The binder covered a face of a DOMON-like domain-containing protein from Acetobacteraceae that is built from β-strands and bordered by loops. The strands expose aliphatic and aromatic side chains, with charged residues around them.

Target sequence: MIPSTKPSINGTWAIERQLSSWSNDLFPRESMDLCVSLRIENGNLFYHSVNRTNPDAPPSHFRFDIPLDNRSHPFTGSQRFDHLRGRLLPDGALEILKLKDSAVVLAEIWRRDSDHLLFRWGVSCSAPRGPKAYTEYFSAIDPNGARSHAASF

Starting minibinder, 93 residues: MKKAYKNLLGIVKILINGGEKKGFIEGPGLLEVFKMIIKDYPKEDKEEYFKLFKKFAEAFSEEGKKSKSEEEKKEALEDMKKLKKILEEKLKE

The two are predicted to dock like this:
Amino acid sequence: MIPSTKPSINGTWAIERQLSSWSNDLFPRESMDLCVSLRIENGNLFYHSVNRTNPDAPPSHFRFDIPLDNRSHPFTGSQRFDHLRGRLLPDGALEILKLKDSAVVLAEIWRRDSDHLLFRWGVSCSAPRGPKAYTEYFSAIDPNGARSHAASF
Amino acid sequence: MKKAYKNLLGIVKILINGGEKKGFIEGPGLLEVFKMIIKDYPKEDKEEYFKLFKKFAEAFSEEGKKSKSEEEKKEALEDMKKLKKILEEKLKE
């Protein structure tokens, strides 16, 4: 078999709530509203998410830019972790770890599920309401549609 | 403990679904997270549950055991389903 080219995870992606699952029943999944922009270039990951799940609050932005070298890199934008580590796995999936005080407190994997869907799954012991796991699906947003869910150049 | 078992049951359900549908990819960090999740459990439960999580992580790992047979993956899933039943019973008490 000749391996087909795997589609890139680069792009801007909007969550598909009805395909997604969260281990915490108290999480209001019906209101989940998350967009994620991923760009891998020259061994670096640019990550930008916009969370609008709480309609009574301003959108929450989360950004980072790290080498995918499987080394811990400082991060100052959160109280729940202080380092990030990322790498590409042999099948092209993206592994992201979040660390606090040198301990891994969240591990997640991003991969293409199909030509139209991006998938992530993760486990966290640092969540405010206790440990959780999640599987989240995302569909591509047209990058030329002028929507500002991702970082613009 | 009842809240802890409820949280773990939810996590186990996610793992079973992922193993059946997506063939999760695991890394060493996931086992570190699981260890932290159950660190305050009773010793007997902690030892049993970590063994099952480790078996699952190894069955669906890309790095260490990427050639795991379909039978080994099914066994890991069945063991996780047994854990699901154990947690369901604990939550009835």
């Amino acid at each position: 078999m000749i391996p087909s080219t795997k589609p890139s995870i680069n792009g801007t992606w909007a969550i598909e709530r009805q395909l997604s699952s969260w281990s915490n029943d108290l999480f209001p999944r019906e209101s989940m509203d998350l967009c994620v922009s991923l760009r891998i270039e020259n061994g670096n990951l640019f990550y930008h998410s916009v969370n609008r799940t709480n309609p009574d609050a301003p959108p929450s932005h989360f950004r980072f830019d790290i080498p995918l070298d499987n080394r811990s890199h400082p991060f100052t934008g959160s109280q729940r972790f202080d380092h990030l580590r990322g790498r590409l796995l042999p099948d092209g999936a993206l592994e992201i770890l979040k660390l606090k005080d040198s301990a891994v407190v969240l591990a997640e994997i991003w991969r293409r599920d199909s030509d139209h869907l991006l998938f992530r799954w993760g486990v966290s012991c640092s969540a405010p309401r206790g440990p959780k796991a999640y599987t989240e699906y995302f569909s591509a947003i047209d990058p030329n549609g002028a929507r500002s869910h991702a970082a613009s150049f | 403990m009842k809240k802890a078992y409820k949280n773990l049951l939810g996590i186990v359900k996610i793992l079973i679904n992922g193993g059946e549908k997506k063939g999760f990819i695991e890394g060493p960090g996931l086992l570190e997270v699981f260890k932290m999740i159950i660190k305050d459990y009773p010793k007997e439960d902690k030892e049993e549950y970590f063994k099952l999580f480790k078996k699952f992580a190894e069955a669906f790992s890309e790095e260490g055991k990427k050639s795991k047979s379909e039978e080994e993956k099914k066994e890991a899933l069945e063991d996780m389903k047994k854990l699901k039943k154990i947690l369901e019973e604990k939550l009835k008490e």

The binder's first helix lay against target Ser21 to Ser23, Trp121 and Pro131 to Ala133. The following loop reached target Leu89 and Arg111, and the second helix covered target Val104 to Leu106 and Val123 to Cys125. All structures and binding effects described here were computed, and none was tested experimentally.

## Step 1: position 24

Mutating binder phenylalanine 24 to tyrosine was predicted to be neutral. This loop residue still packed against target Trp121 but lost Thr135, while the backbone of binder Ile25 gained a hydrogen bond to Trp121. The starting design remained the running best.

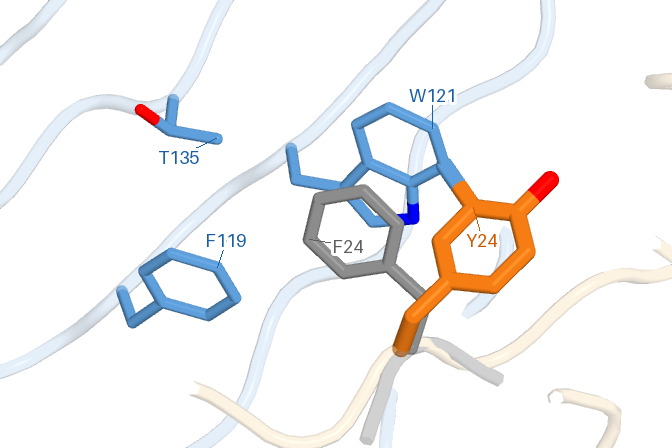
Phenylalanine 24 (old side chain, gray) to tyrosine (new, orange), with target Phe119, Trp121 and Thr135 in blue. These views use one predicted model apiece and draw its polar contacts as dashes; the text goes by what most predictions agree on, which may be fewer bonds.

## Step 2: position 11

With isoleucine 11 changed to arginine, the design was expected to be a much weaker binder. From the first helix, isoleucine had packed against target Pro131, Lys132 and Ala133. The variant could not be placed reliably, perhaps because a long, charged side chain fits this patch poorly.

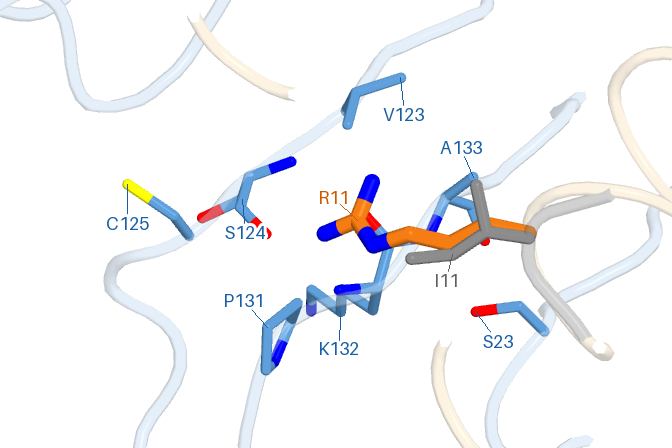
Isoleucine 11 to arginine, overlaid on the earlier pose, near target Pro131, Lys132 and Ala133.

## Step 3: position 33

Valine 33 to arginine was predicted to be strongly deleterious. This second-helix valine had rested on both target Val104 to Leu106 and Val123 to Cys125. No dependable binding arrangement emerged, suggesting that this largely nonpolar site could not accommodate arginine's bulk and charge.

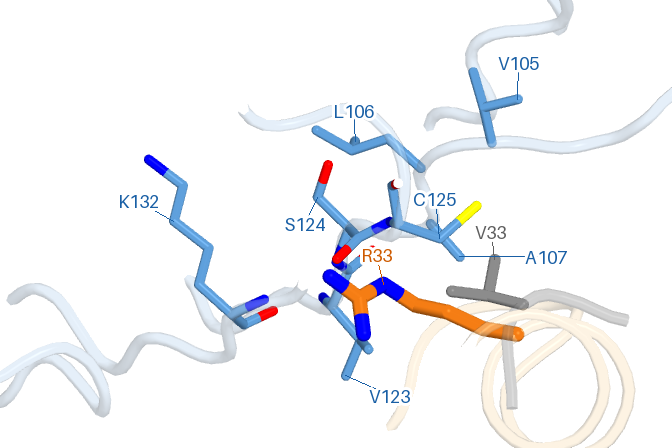
Valine 33 to arginine, overlaid on the earlier pose, near target Leu106, Val123 and Cys125.

## Step 4: positions 26 and 32

Glutamate 26 to leucine, combined with glutamate 32 to aspartate, was predicted to be neutral. Loop position 26 lost its marginal contact with target Trp121, while the shorter acid at 32 still reached target Val104. Binder Gly29 gained a backbone hydrogen bond to target Glu95, and binder Lys22 lost its salt bridge to target Asp113.

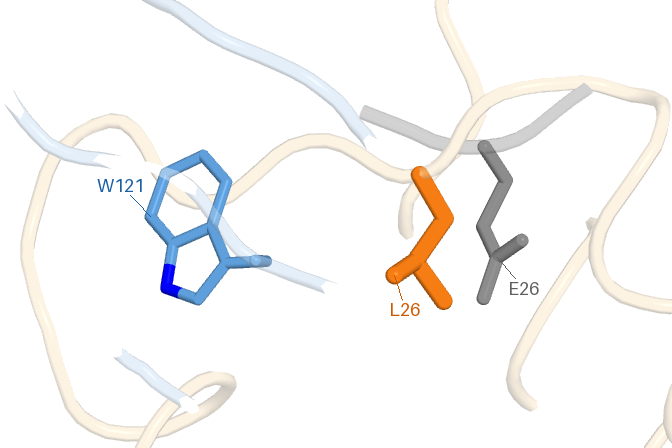
Glutamate 26 to leucine, beside target Trp121.

## Step 5: positions 32 and 63

Predicted binding changed little with glutamate 32 to tryptophan and glutamate 63 to aspartate. Despite its size, the tryptophan packed only against target Val104, as glutamate had, implying a tolerant edge position. Neither acid at 63, in the fourth helix, made lasting contact with the target.

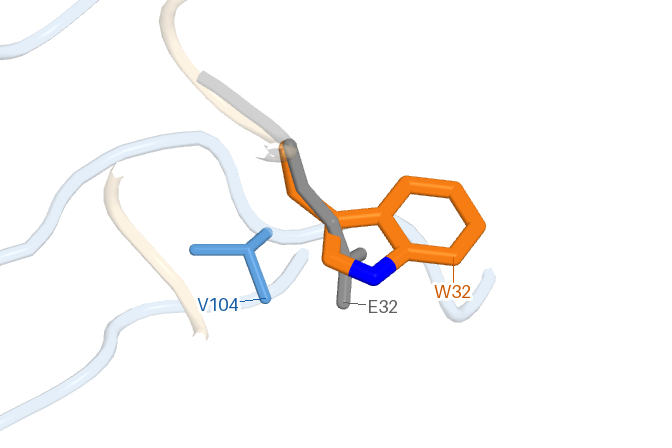
Glutamate 32 to tryptophan, beside target Val104.

## Step 6: positions 11 and 63

Isoleucine 11 to methionine, with glutamate 63 to glutamine, gave a design expected to be a weaker binder. Methionine kept isoleucine's partners and added target Ser23, while position 63 remained uninvolved. The contacts do not explain the decline, although flexible methionine may fit less snugly than branched isoleucine.

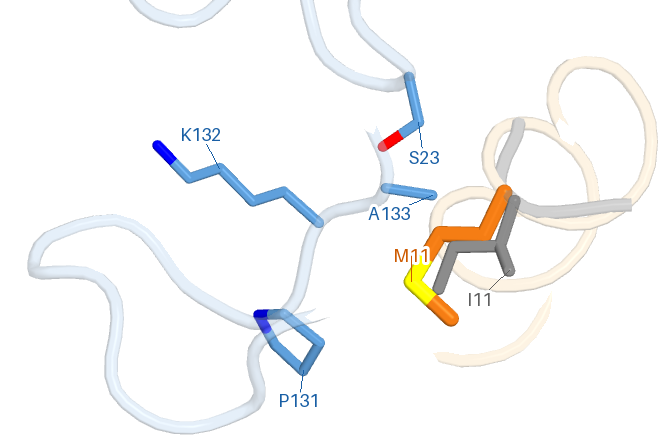
Isoleucine 11 to methionine, with target Ser23, Pro131, Lys132 and Ala133.

## Step 7: positions 11 and 15

Together, isoleucine 11 to serine and leucine 15 to histidine were predicted to be highly deleterious. The binder adopted a different pose, in which serine left target Pro131 to Ala133 and only grazed Val123 and Cys125. Histidine, like leucine, packed against target Trp121. Making the first helix more polar probably loosened it, but the two effects cannot be separated.

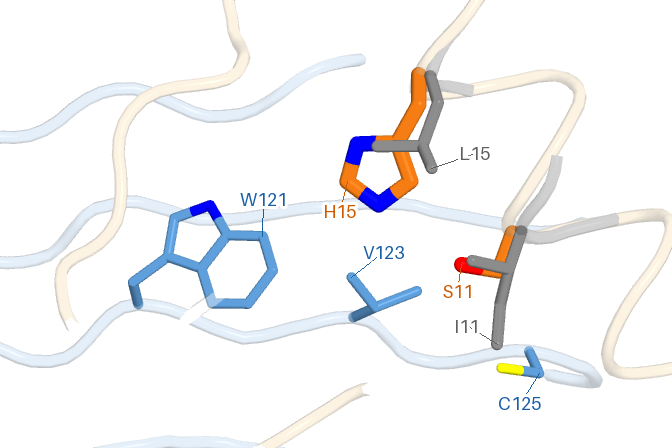
Isoleucine 11 to serine and leucine 15 to histidine, with the old binder overlaid on the new pose, near target Trp121, Val123 and Cys125.

## Step 8: position 27

Changing glycine 27 to leucine was predicted to be neutral. The loop glycine had brushed target Glu95, and leucine found no consistent partner, so its added nonpolar surface apparently went unused. The starting design was still the running best.

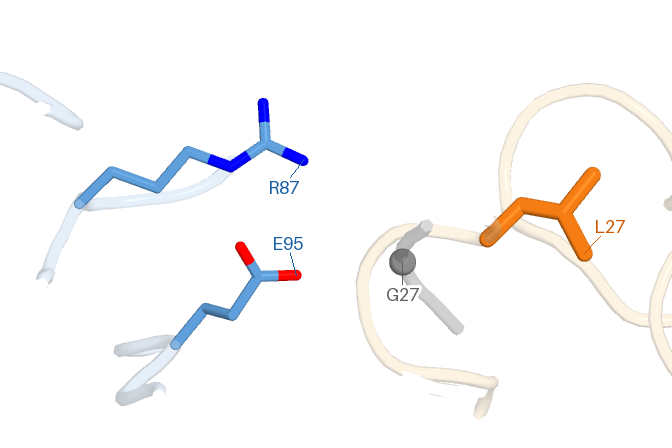
Glycine 27 to leucine, near target Arg87 and Glu95.

## Step 9: positions 7 and 25

The design carrying asparagine 7 to aspartate and isoleucine 25 to tryptophan was expected to be a stronger binder. Isoleucine had touched target Leu89 and Arg111, whereas tryptophan lay across Ala107 to Ile109 and Trp121 to Val123, a broad strand surface suited to a flat ring. In the first helix, Asp7 packed against target Pro131, which asparagine had only skimmed, and binder Lys3 gained a hydrogen bond to the target Arg129 backbone. Neither mutation was tested alone, and both entered the new running best.

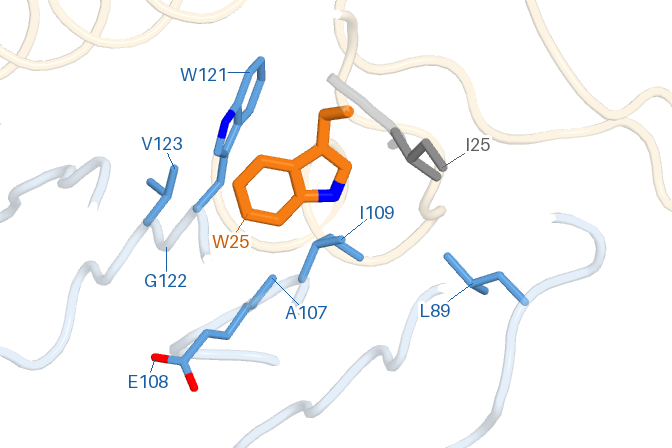
Isoleucine 25 to tryptophan, with target Leu89, Ala107 to Ile109 and Trp121 to Val123.

## Step 10: position 18

Glycine 18 to tryptophan left predicted binding about the same and was not retained. The new first-helix ring packed against target Trp121, which glycine had scarcely reached. Losses may have offset this, as binder Leu15 left target Val123 and binder Lys22 left target Asp113 and Tyr137.

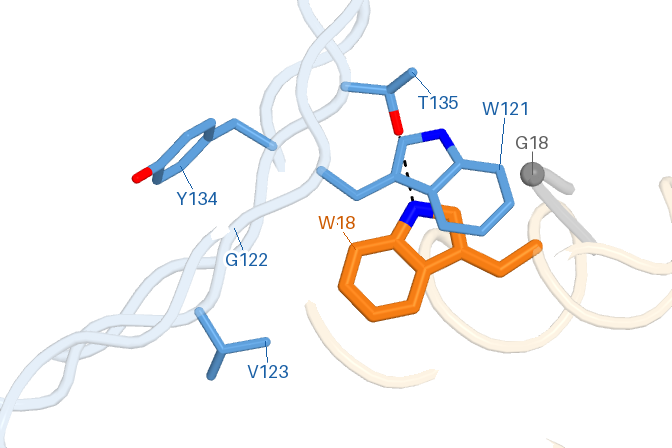
Glycine 18 to tryptophan, near target Trp121, Val123 and Tyr134.

## Step 11: positions 22 and 56

A much weaker binder was expected from lysine 22 to glutamate with phenylalanine 56 to leucine. The pose shifted, and loop position 22 lost target Arg111, Asp113 and Tyr137, while third-helix position 56 lost target Trp121. The salt bridge to Asp113 had disappeared harmlessly in earlier steps, so repulsion between the acids or removal of the aromatic ring seems a likelier cause.

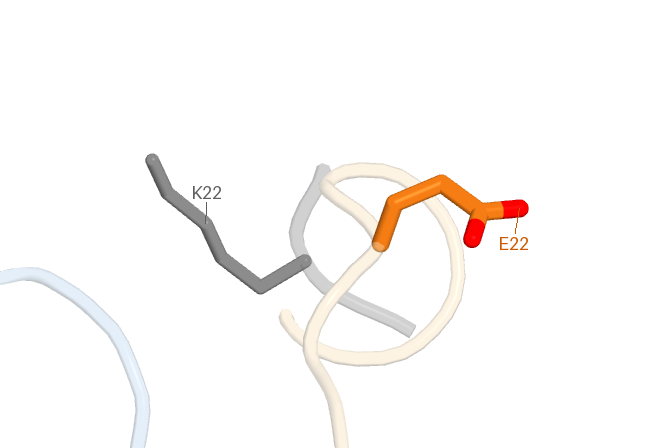
Lysine 22 to glutamate, with the old binder overlaid on the new pose and no target residue close enough to draw.

## Step 12: positions 10 and 25

Glycine 10 to valine, paired with tryptophan 25 to valine, was predicted to be severely deleterious. Val10 packed against target Ser23, previously only grazed, but binder Ile14 lost target Ser21 and Trp22. Val25 made only glancing contacts with target Asp91, Ile109 and Trp121. Crowding at the first helix and reduced strand coverage could both have contributed.

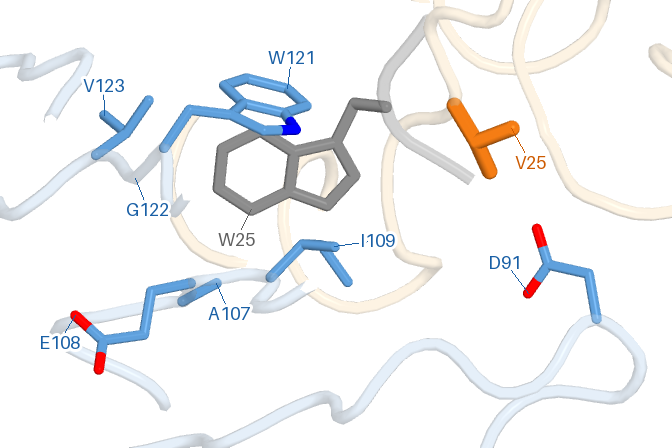
Tryptophan 25 to valine, near target Asp91, Ala107 to Ile109 and Trp121 to Val123.

## Step 13: position 3

The single mutation lysine 3 to aspartate was expected to give a far weaker binder. Lysine had hydrogen-bonded to the backbone of target Arg129, whereas aspartate made no persistent contact. A short carboxylate cannot donate such a bond, which may explain the result. Binder Phe56 and Phe60 also lost target Trp121 and Pro90, respectively.

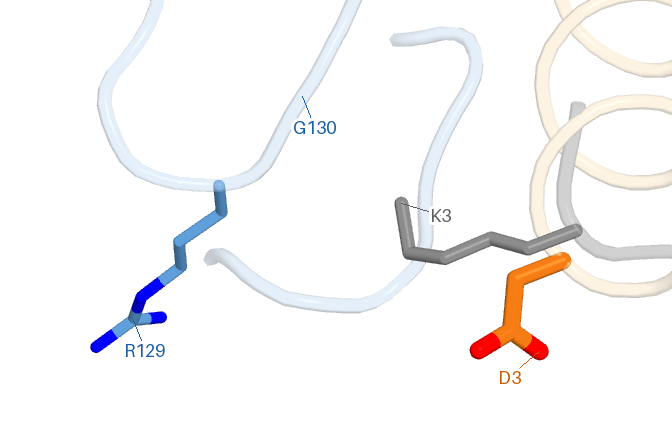
Lysine 3 to aspartate, near target Arg129 and Gly130.

## Step 14: position 30

Leucine 30 to histidine was predicted to be beneficial. In the second helix, leucine had contacted only target Val123. Histidine kept that contact, added Ala107 to Ile109 and Trp121, and formed hydrogen bonds with Trp121, including its backbone. A ring able both to pack and to hydrogen-bond probably suited these exposed strands. This variant became the running best.

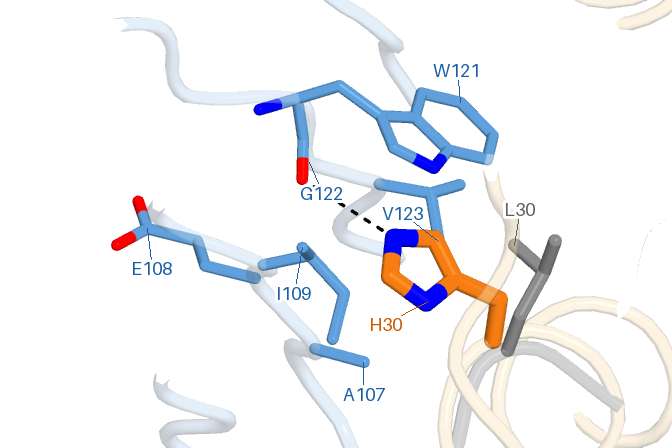
Leucine 30 to histidine, with target Ala107 to Ile109 and Trp121 to Val123.

## Step 15: positions 27 and 36

The combination of glycine 27 to histidine and methionine 36 to glutamine was predicted to be neutral and was not kept. His27 packed against target Leu89 and Ile109, but second-helix Gln36 lost target Ala103 while retaining Cys125. Binder His30 also lost its bond to the target Trp121 backbone, so gains and losses may have cancelled.

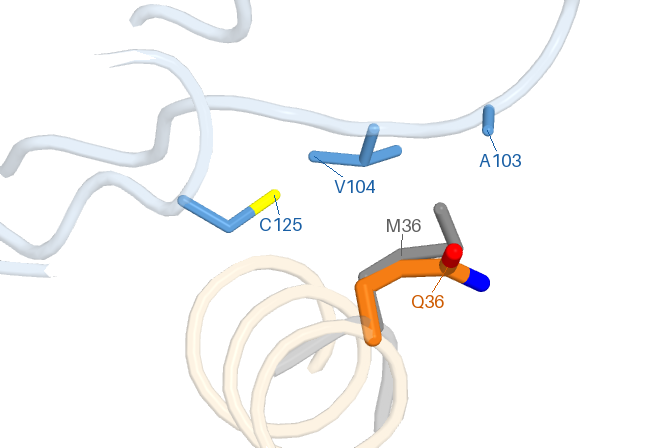
Methionine 36 to glutamine, near target Ala103, Val104 and Cys125.

## Step 16: positions 7 and 37

Aspartate 7 to lysine and isoleucine 37 to phenylalanine produced a design expected to be a much weaker binder. Lys7 gave up packing on target Pro131 and bonded to the Arg129 backbone, which binder Lys3 lost. In the second helix, Phe37 kept target Cys125 and Pro131 and added Val123 and Ser124. Competition between the lysines or crowding by the ring might account for the decline.

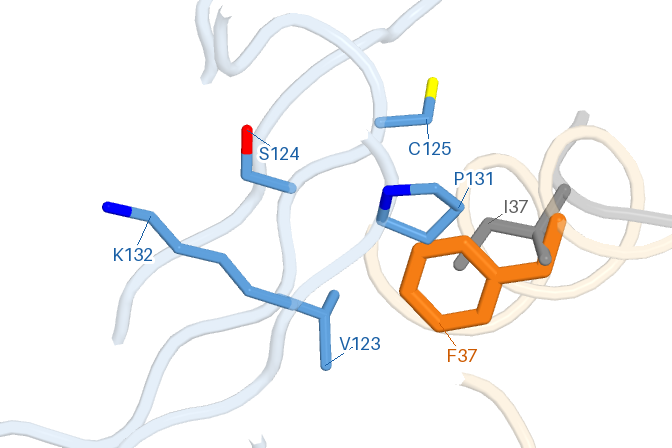
Isoleucine 37 to phenylalanine, with target Val123 to Cys125, Pro131 and Lys132.

## The resulting interface

The best design came from step 14 and carried Asp7, Trp25 and His30. Its interface was modelled confidently, and it was expected to be a far stronger binder than the starting design.

Final sequence: MKKAYKDLLGIVKILINGGEKKGFWEGPGHLEVFKMIIKDYPKEDKEEYFKLFKKFAEAFSEEGKKSKSEEEKKEALEDMKKLKKILEEKLKE

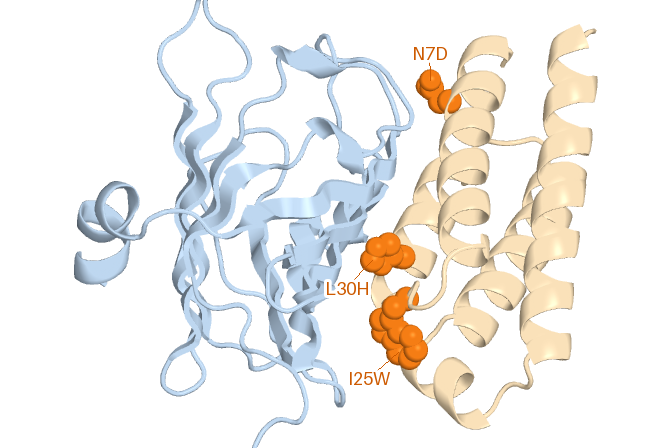
The final complex, with the target pale blue, the binder pale orange and side chains that differ from the start as orange spheres.

The predictions favored branched, nonpolar binder residues at two sites: Ile11 against target Pro131 to Ala133, and Val33 across the strands bearing Leu106 and Val123. They also favored binder Lys3 as a donor to the target Arg129 backbone, and rings at binder positions 25 and 30. In the final model, His30 covered target Ala107 to Ile109, Trp121 and Val123, while Trp25 packed against Ile109 and bonded to Trp121 through its backbone. Binder Ile14, Leu15, Phe24 and Phe34 surrounded that same target tryptophan.

Binder positions 18, 24, 27 and 32 tolerated the larger side chains tried, without predicted gain. The predictions argued against arginine at 11 or 33 and aspartate at 3. With less certainty, because the mutations were paired, they favored keeping Asp7, Gly10, Lys22, Ile37 and Phe56, and avoiding methionine or serine at 11 and valine at 25.